# Nanobody substitutions against a DUF3515 protein

The target is a DUF3515 domain-containing protein from Streptomycetaceae.

Target sequence: MRHRNHRPRFRTWFWSAPLCAAGLLLSLTGCSGGAVDTEPPPSPDGATARLCKALHRALPDKVNGLERRGTDPDSDLTAAWGGKPVVLRCGVPLPSELTPGTEDYNPSAPSVGANGVYWLPRKSREGVRFVTVEREANVEVWVPRDYAPGYPDALLDLADAVKKTVPERL

Starting nanobody, numbered sequentially along the chain: QVQLQESGGGLVQAGGSLRLSCAASAALSNLAGMGWYRQAPGKERAAAAAALDPLLGEAADSVKGRFTISRDNAKNTVYLQMNSLKPEDTAVYYCAALTKGRRRDLYWGQGTQVTVSS

Here is the predicted structure of the unmutated complex.
Amino acid sequence: MRHRNHRPRFRTWFWSAPLCAAGLLLSLTGCSGGAVDTEPPPSPDGATARLCKALHRALPDKVNGLERRGTDPDSDLTAAWGGKPVVLRCGVPLPSELTPGTEDYNPSAPSVGANGVYWLPRKSREGVRFVTVEREANVEVWVPRDYAPGYPDALLDLADAVKKTVPERL
Amino acid sequence: QVQLQESGGGLVQAGGSLRLSCAASAALSNLAGMGWYRQAPGKERAAAAAALDPLLGEAADSVKGRFTISRDNAKNTVYLQMNSLKPEDTAVYYCAALTKGRRRDLYWGQGTQVTVSS
Repeated sequence: MRHRNHRPRFRTWFWSAPLCAAGLLLSLTGCSGGAVDTEPPPSPDGATARLCKALHRALPDKVNGLERRGTDPDSDLTAAWGGKPVVLRCGVPLPSELTPGTEDYNPSAPSVGANGVYWLPRKSREGVRFVTVEREANVEVWVPRDYAPGYPDALLDLADAVKKTVPERL
Repeated sequence: QVQLQESGGGLVQAGGSLRLSCAASAALSNLAGMGWYRQAPGKERAAAAAALDPLLGEAADSVKGRFTISRDNAKNTVYLQMNSLKPEDTAVYYCAALTKGRRRDLYWGQGTQVTVSS
């Protein structure tokens, strides 16, 4: 009576193994389980950097049900959660939509509130980029479209850390 | 401040239909949008069933073609028509409203339970 199995009889063909490795290469961020590749950390002034470091220490272990991961480059100004990650970058410049003189300047641009923190959304086909408004540091959060039904949850999960560490600009 | 009250939830067999209602305390014309969200058992986050305002999300592919949003401005009410229901649609369904203006706040109702039996 034979047992079942384990012997996966899939092809021992070596190229089949490289094909699996090739698939792993194409999905390095998902399969590696290592740090998340991010855009370069922002370069804020010293006062903003201190707020951002406090925010980084206050960030939750889970956002939108996703586990926190390291970032590459490693920085106190960045954080990430999940395999297709939600990515936070603290200390970004004022968005062009809120910067007078830009082509897309819109002083009436609406912001969306989650637990007392307001965010300017910029939607794209790949996801939504949120930046805090009227606070002493601009905190950017990227939410991939894969998590579109969870947009409110991600912002809700981040609100307490932002309120605790990044004051409103009066 | 916007108050929202959902109704119309209940137990239904798979393949059946339900219509949920959400009565708003403000005229719908004074809102930037309204939507329906749901939270399945054991989940920490809401998954949208459908939303009228794309700023916060879009209807999930799993409900497209089966769920239809409509409104009655005279009654300040938004409806969710749910057809071809599946056990996977079992959840608490929440109405949500987004206020108008430069600062837009999201308000939620208390939710209504929908249970789809196999």

All structures and binding effects here come from computation, not measurement.

## Mutant 1: G101M, R104T

In CDR3, Gly101 grazes target Pro110, while Arg104 rests against it and forms backbone hydrogen bonds with target Ser111 and Gly113. What do methionine and threonine do here?

Result: Computed binding goes down sharply, and no reliable pose emerges. Threonine keeps the backbone's bonding groups, so side-chain shape or lost glycine flexibility may be responsible.

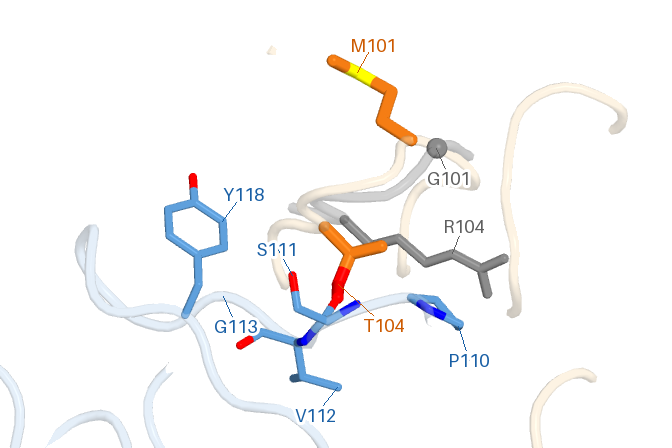
R104T and G101M near target Pro110, Ser111 and Gly113, with old side chains gray, new ones orange and target residues blue. Here and below, any dashes link polar atoms that lie close in one sampled model; the text goes by what most predictions agree on, which may be fewer bonds.

## Mutant 2: P54G, R102K, R104H

CDR2's Pro54 brushes target Lys123. CDR3's Arg102 hydrogen-bonds to target Ser111 and forms a salt bridge with Glu134, while Arg104 pairs with the target backbone. How do glycine, lysine and histidine compare?

Result: They are predicted to be very damaging, leaving the pose uncertain. Lysine retains the charge but may lack arginine's reach, though any of the three substitutions could be responsible.

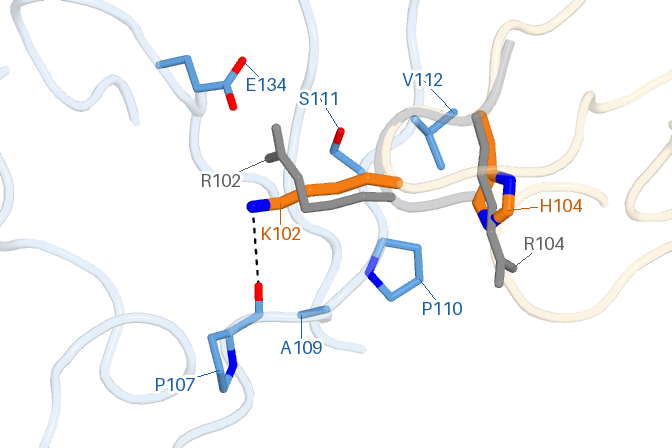
R104H and R102K beside target Pro110, Ser111 and Glu134.

## Mutant 3: G101L, D105E

Gly101 skims target Pro110, and Asp105, also in CDR3, lies against target Tyr118 and hydrogen-bonds to it. What follows when both grow?

Result: The pair is predicted to diminish binding, with no dependable placement. Glutamate's extra carbon might misalign the hydrogen bond, or leucine might constrain the loop.

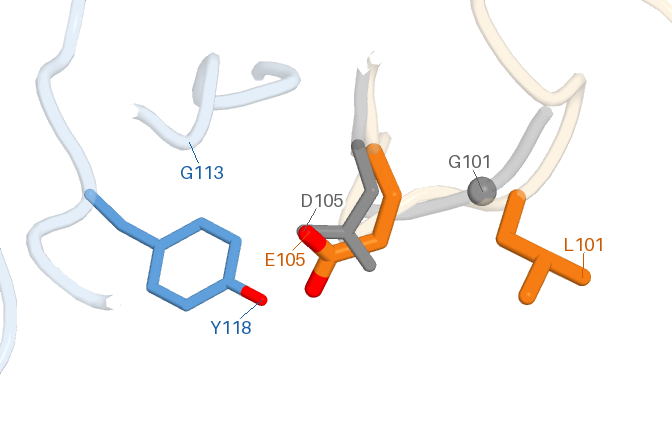
D105E and G101L laid onto the incumbent's pose, with target Gly113 and Tyr118.

## Mutant 4: L56F, R102Y, R104T

CDR2's Leu56 just reaches target Tyr151, while Arg102 and Arg104 hold the target strand at Ser111. What happens with two aromatic rings and a threonine?

Result: Computed binding drops steeply, and the nanobody cannot be placed with confidence. Tyrosine cannot form a salt bridge with target Glu134, which may contribute.

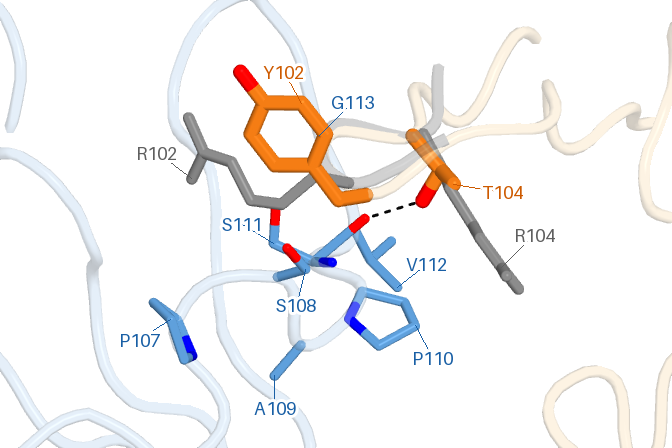
R104T and R102Y along target Pro110, Ser111 and Gly113.

## Mutant 5: R104P, D105F

Arg104 bonds to the backbone of target Ser111 and Gly113, and Asp105 to target Tyr118. How do proline and phenylalanine fare?

Result: This mutant is predicted to diminish binding greatly and has no trustworthy pose. Proline lacks a backbone NH and phenylalanine's ring cannot replace aspartate's hydrogen bond, so both interactions probably suffer.

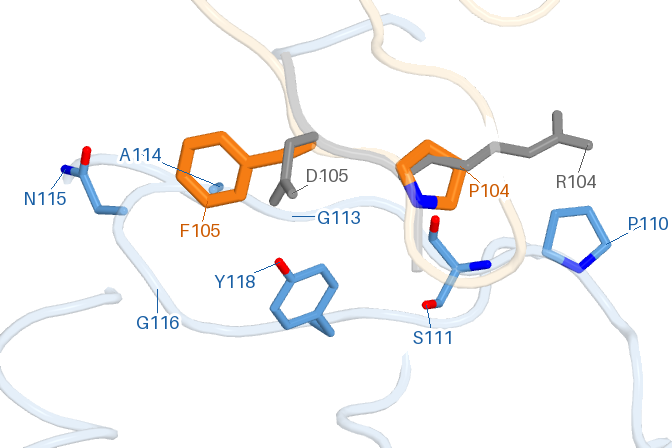
R104P and D105F near target Ser111, Gly113 and Tyr118.

## Mutant 6: R102E, R103Y, L106N

In CDR3, Arg102 pairs with target Glu134, and Arg103 meets target Glu134, Glu168 and Tyr118. Leu106 grazes target Gly113. What is the effect of replacing all three?

Result: The set is predicted to be severely damaging, and the pose is unresolved. Removing two positive charges and adding a negative one probably suits the target's glutamates poorly.

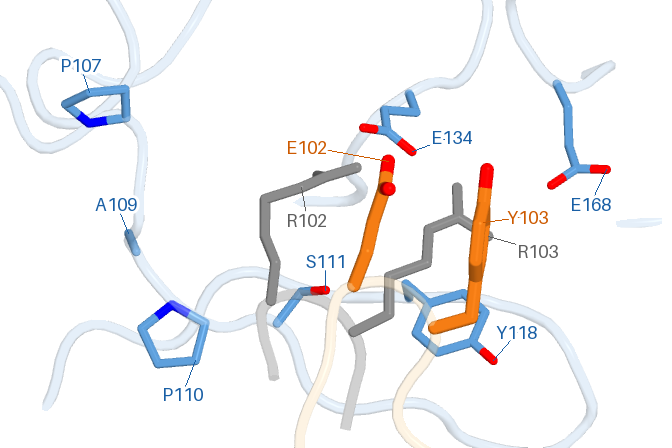
R102E and R103Y laid onto the incumbent's pose, with target Tyr118, Glu134 and Glu168.

## Mutant 7: P54D, G101Y, R102I

Pro54 and Gly101 lightly touch target Lys123 and Pro110, respectively, while Arg102 engages target Ser111 and Glu134. How does binding respond to aspartate, tyrosine and isoleucine?

Result: Computed binding goes far down, without a credible pose. Isoleucine offers target Glu134 no countercharge, one possible cause among three substitutions.

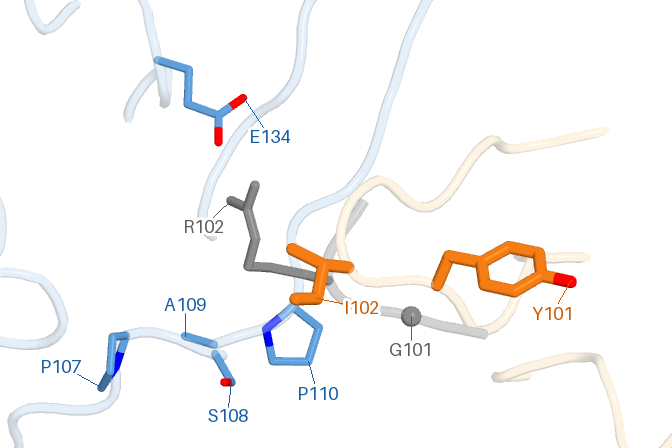
R102I and G101Y near target Pro110 and Glu134.

## Mutant 8: L56W, G57L, R102W

CDR2's Leu56 and Gly57 skim target Tyr151 and Ala148, respectively, and Arg102 pairs with target Glu134. What does hydrophobic bulk do at these sites?

Result: It is predicted to be damaging, and placement is uncertain. The lost salt bridge or crowding in CDR2 could explain this.

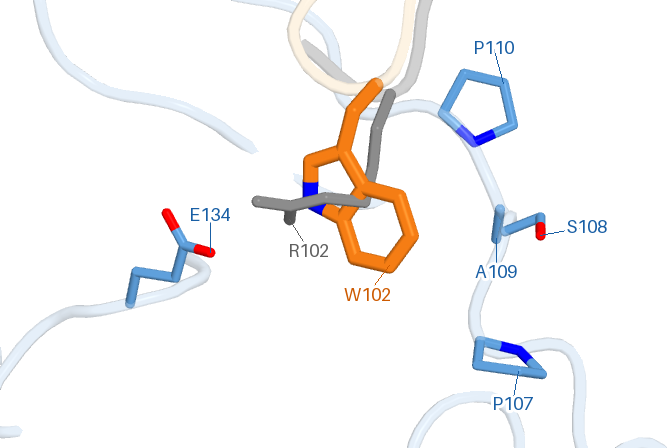
R102W beside target Pro107, Ser108 and Glu134.

## Mutant 9: P54V, L56F

Pro54 has only a glancing contact with target Lys123, as does Leu56 with target Tyr151. What comes of valine and phenylalanine in CDR2?

Result: The pair is predicted to be tolerated, with binding about unchanged, and the starting design remains the incumbent. In a shifted pose, Val54 brushes target Tyr151, Phe56 rests on target Pro121 and Tyr151, and Leu106 meets target Pro152. Why these added contacts bring no gain is unclear.

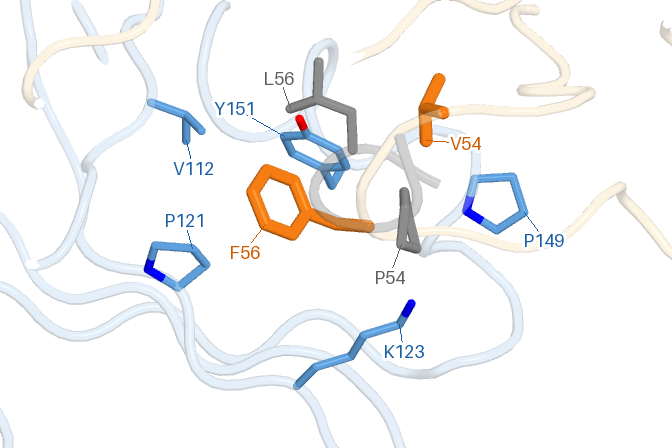
L56F and P54V near target Pro121, Lys123 and Tyr151.

## Mutant 10: P54Y, R104M

Pro54 brushes target Lys123, and Arg104 lies on target Pro110 while bonding to Ser111 and Gly113. How do tyrosine and methionine compare?

Result: They are predicted to boost binding, and both carry forward in a new incumbent. The pose shifts, with Tyr54 contacting target Pro121 and making a backbone hydrogen bond with Lys123. Met104 keeps arginine's contacts, suggesting that a long, unbranched side chain serves without a charge. Binder Leu55 gains target Val112, though framework Glu44 approaches the like-charged target Asp153. Neither substitution can be credited alone.

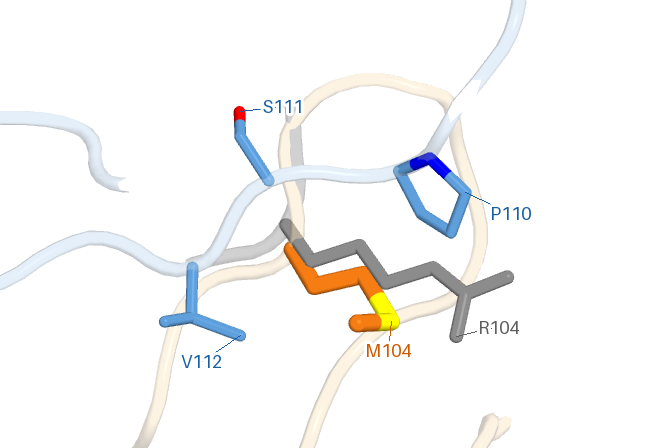
R104M against target Pro110, Ser111 and Val112.

## Mutant 11: L55N, R102Q

CDR2's Leu55 sits against target Val112 and Pro121, while Arg102 contacts target Ser108, Ser111 and Glu134. What do two neutral amides do?

Result: Computed binding goes down. Asn55 trades its hydrophobic partners for target Lys123. Gln102 keeps target Ser108 and Ser111 and adds a hydrogen bond to Pro107's backbone, but loses the salt bridge. These losses apparently outweigh the gains, which include binder Leu56 reaching target Tyr151 and Glu44 leaving target Asp153.

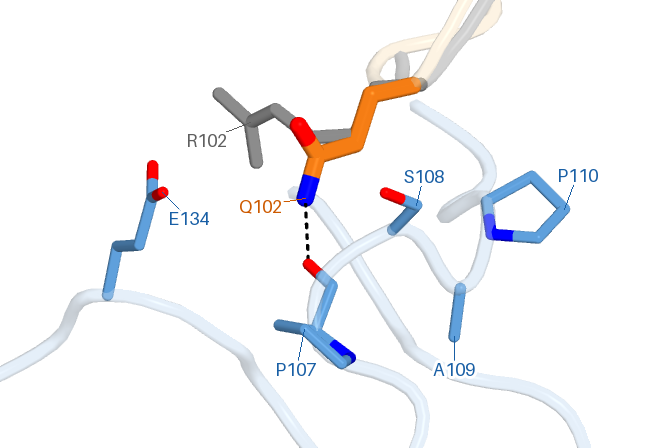
R102Q near target Pro107, Ser108 and Glu134.

## Mutant 12: L55K, R103S

Leu55 covers target Val112 and Pro121, and Arg103 spans target Tyr118, Glu134 and Glu168. What happens with lysine and serine?

Result: A large loss of binding is predicted, with no reliable pose. Serine cannot keep the salt bridges, and lysine may be unwelcome near target Lys123.

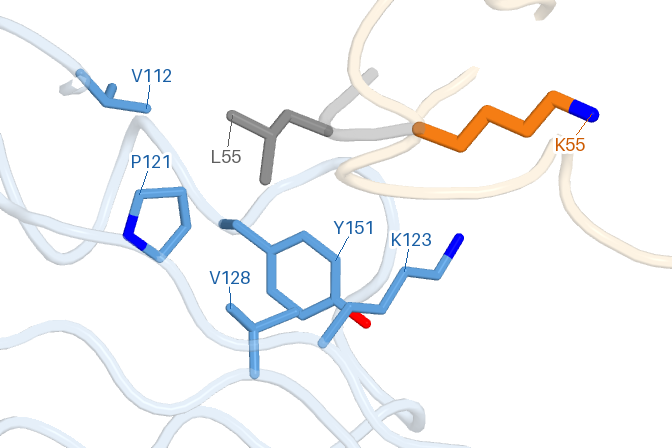
L55K near target Val112, Pro121 and Lys123.

## Mutant 13: N30D, E58L, L106R

CDR1's Asn30 has no consistent target contact. CDR2's Glu58 forms a salt bridge with target Arg145, and CDR3's Leu106 lies against target Tyr151 and Pro152. How do aspartate, leucine and arginine fare?

Result: The trio is predicted to be highly advantageous and joins the incumbent. Leu58 nestles against target Ala148, Pro149 and Tyr151, Arg106 hydrogen-bonds to Tyr151 while retaining Pro152, and Asp30 stays unengaged. As the pose shifts, framework Tyr37 reaches target Pro152 and framework Arg45 makes a backbone hydrogen bond with target Asp153.

The broader fit probably outweighs the lost salt bridge, Leu55's departure from target Val112 and Glu44's approach to target Asp157. The substitutions' separate shares are unknown.

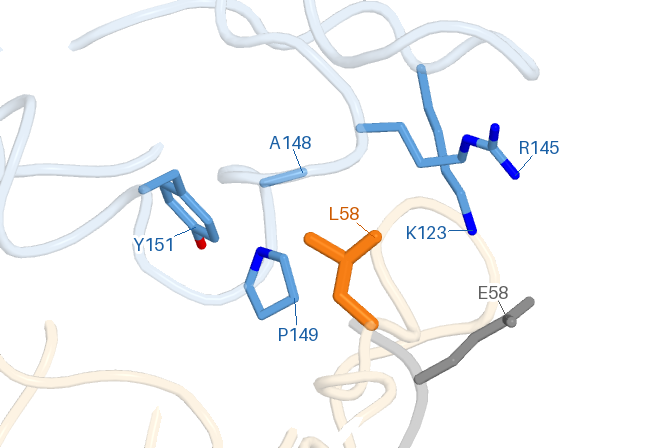
E58L among target Arg145, Ala148, Pro149 and Tyr151.

## Mutant 14: D30S, L55F, L58G

Asp30 has no regular partner, Leu55 now only grazes target Pro121 and Lys123, and Leu58 covers target Ala148, Pro149 and Tyr151. What follows from serine, phenylalanine and glycine?

Result: Computed binding falls heavily, and the pose becomes uncertain. Losing Leu58's hydrophobic side chain is a plausible cause.

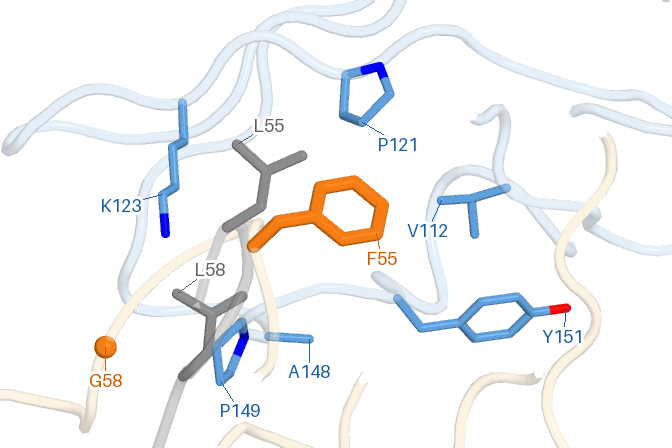
L55F and L58G near target Pro121, Ala148, Pro149 and Tyr151.

## Mutant 15: L56F, L58G

Leu56 rests on target Pro121 and Tyr151, and Leu58 on target Ala148, Pro149 and Tyr151. What if one grows while the other shrinks?

Result: The exchange is predicted to diminish binding markedly. In a shifted pose, Phe56 meets target Val128, Ala148 and Tyr151, while Gly58 makes no lasting contact. Binder Tyr37 loses target Pro152, although Glu44 escapes the target's aspartates. L56F was tolerated in mutant 9, so L58G is the likelier cause, though the background differs.

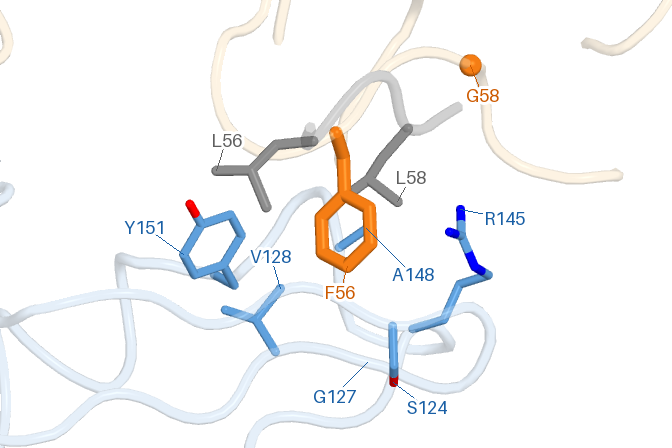
L56F and L58G, with the incumbent laid onto the new pose, near target Val128, Ala148 and Tyr151.

## Mutant 16: L31F, Y54F

Neither CDR1's Leu31 nor CDR2's Tyr54 holds a consistent target contact in the incumbent. What does phenylalanine do at both?

Result: It is predicted to be very damaging, with no dependable pose. The contacts do not explain this, though altered loop shape is possible.

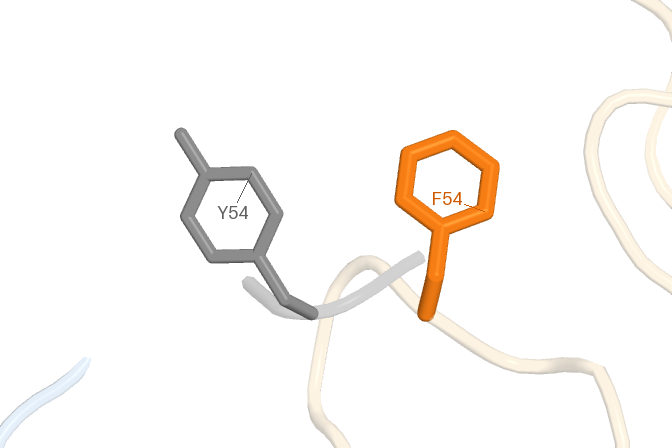
Y54F, with no target residue close enough to draw.

## Mutant 17: G57E, D105K

Gly57 skims target Lys123, while Asp105 lies against target Tyr118 and hydrogen-bonds to it. How does binding respond to glutamate and lysine?

Result: Down goes computed binding, by a wide margin, and no convincing pose remains. Lysine may disrupt the bond to target Tyr118, or CDR2 may need its glycine.

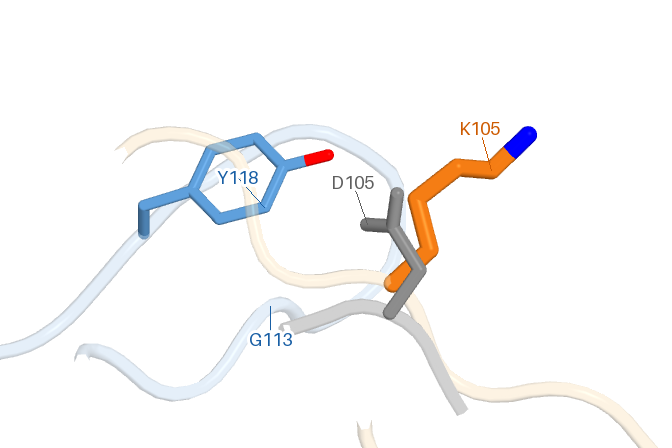
D105K beside target Gly113 and Tyr118.

## What this target wants from a binder

The best design is mutant 13, carrying N30D, P54Y, E58L, R104M and L106R. Its computed binding is far above the start's, and its modelled interface is moderately confident.

Final sequence: QVQLQESGGGLVQAGGSLRLSCAASAALSDLAGMGWYRQAPGKERAAAAAALDYLLGLAADSVKGRFTISRDNAKNTVYLQMNSLKPEDTAVYYCAALTKGRRMDRYWGQGTQVTVSS

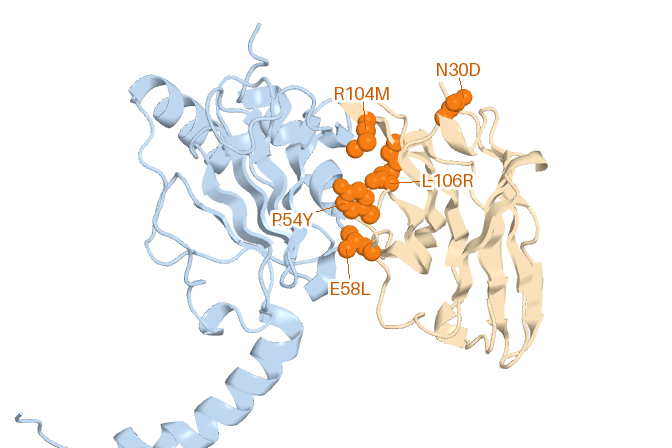
The final complex, with the target pale blue, the binder pale orange and side chains that differ from the start as orange spheres.

The predictions favor a CDR3 that pairs its backbone with target Ser111 and Gly113. They favor arginines at binder positions 102 and 103 for the target's Glu134 and Glu168 patch, a long, unbranched residue such as Met104 over target Pro110, and Asp105 against target Tyr118.

They also favor covering the target's surface around Pro121 and Ala148 to Pro152 with hydrophobic Leu56 and Leu58, while Arg106 hydrogen-bonds to target Tyr151. In the framework, Tyr37 and Trp108 flank target Pro152, Ala47 meets target Pro149, and Arg45 forms a salt bridge with target Asp153. Binder Glu44 remains near like charges, and no mutant replaces it.

Because substitutions always come in groups, individual preferences are inferences. With that caveat, the predictions argue against replacing Arg102, Arg103 or Asp105, enlarging Gly57 or Gly101, making Leu55 polar, putting threonine, histidine or proline at 104, or cutting Leu58 back to glycine.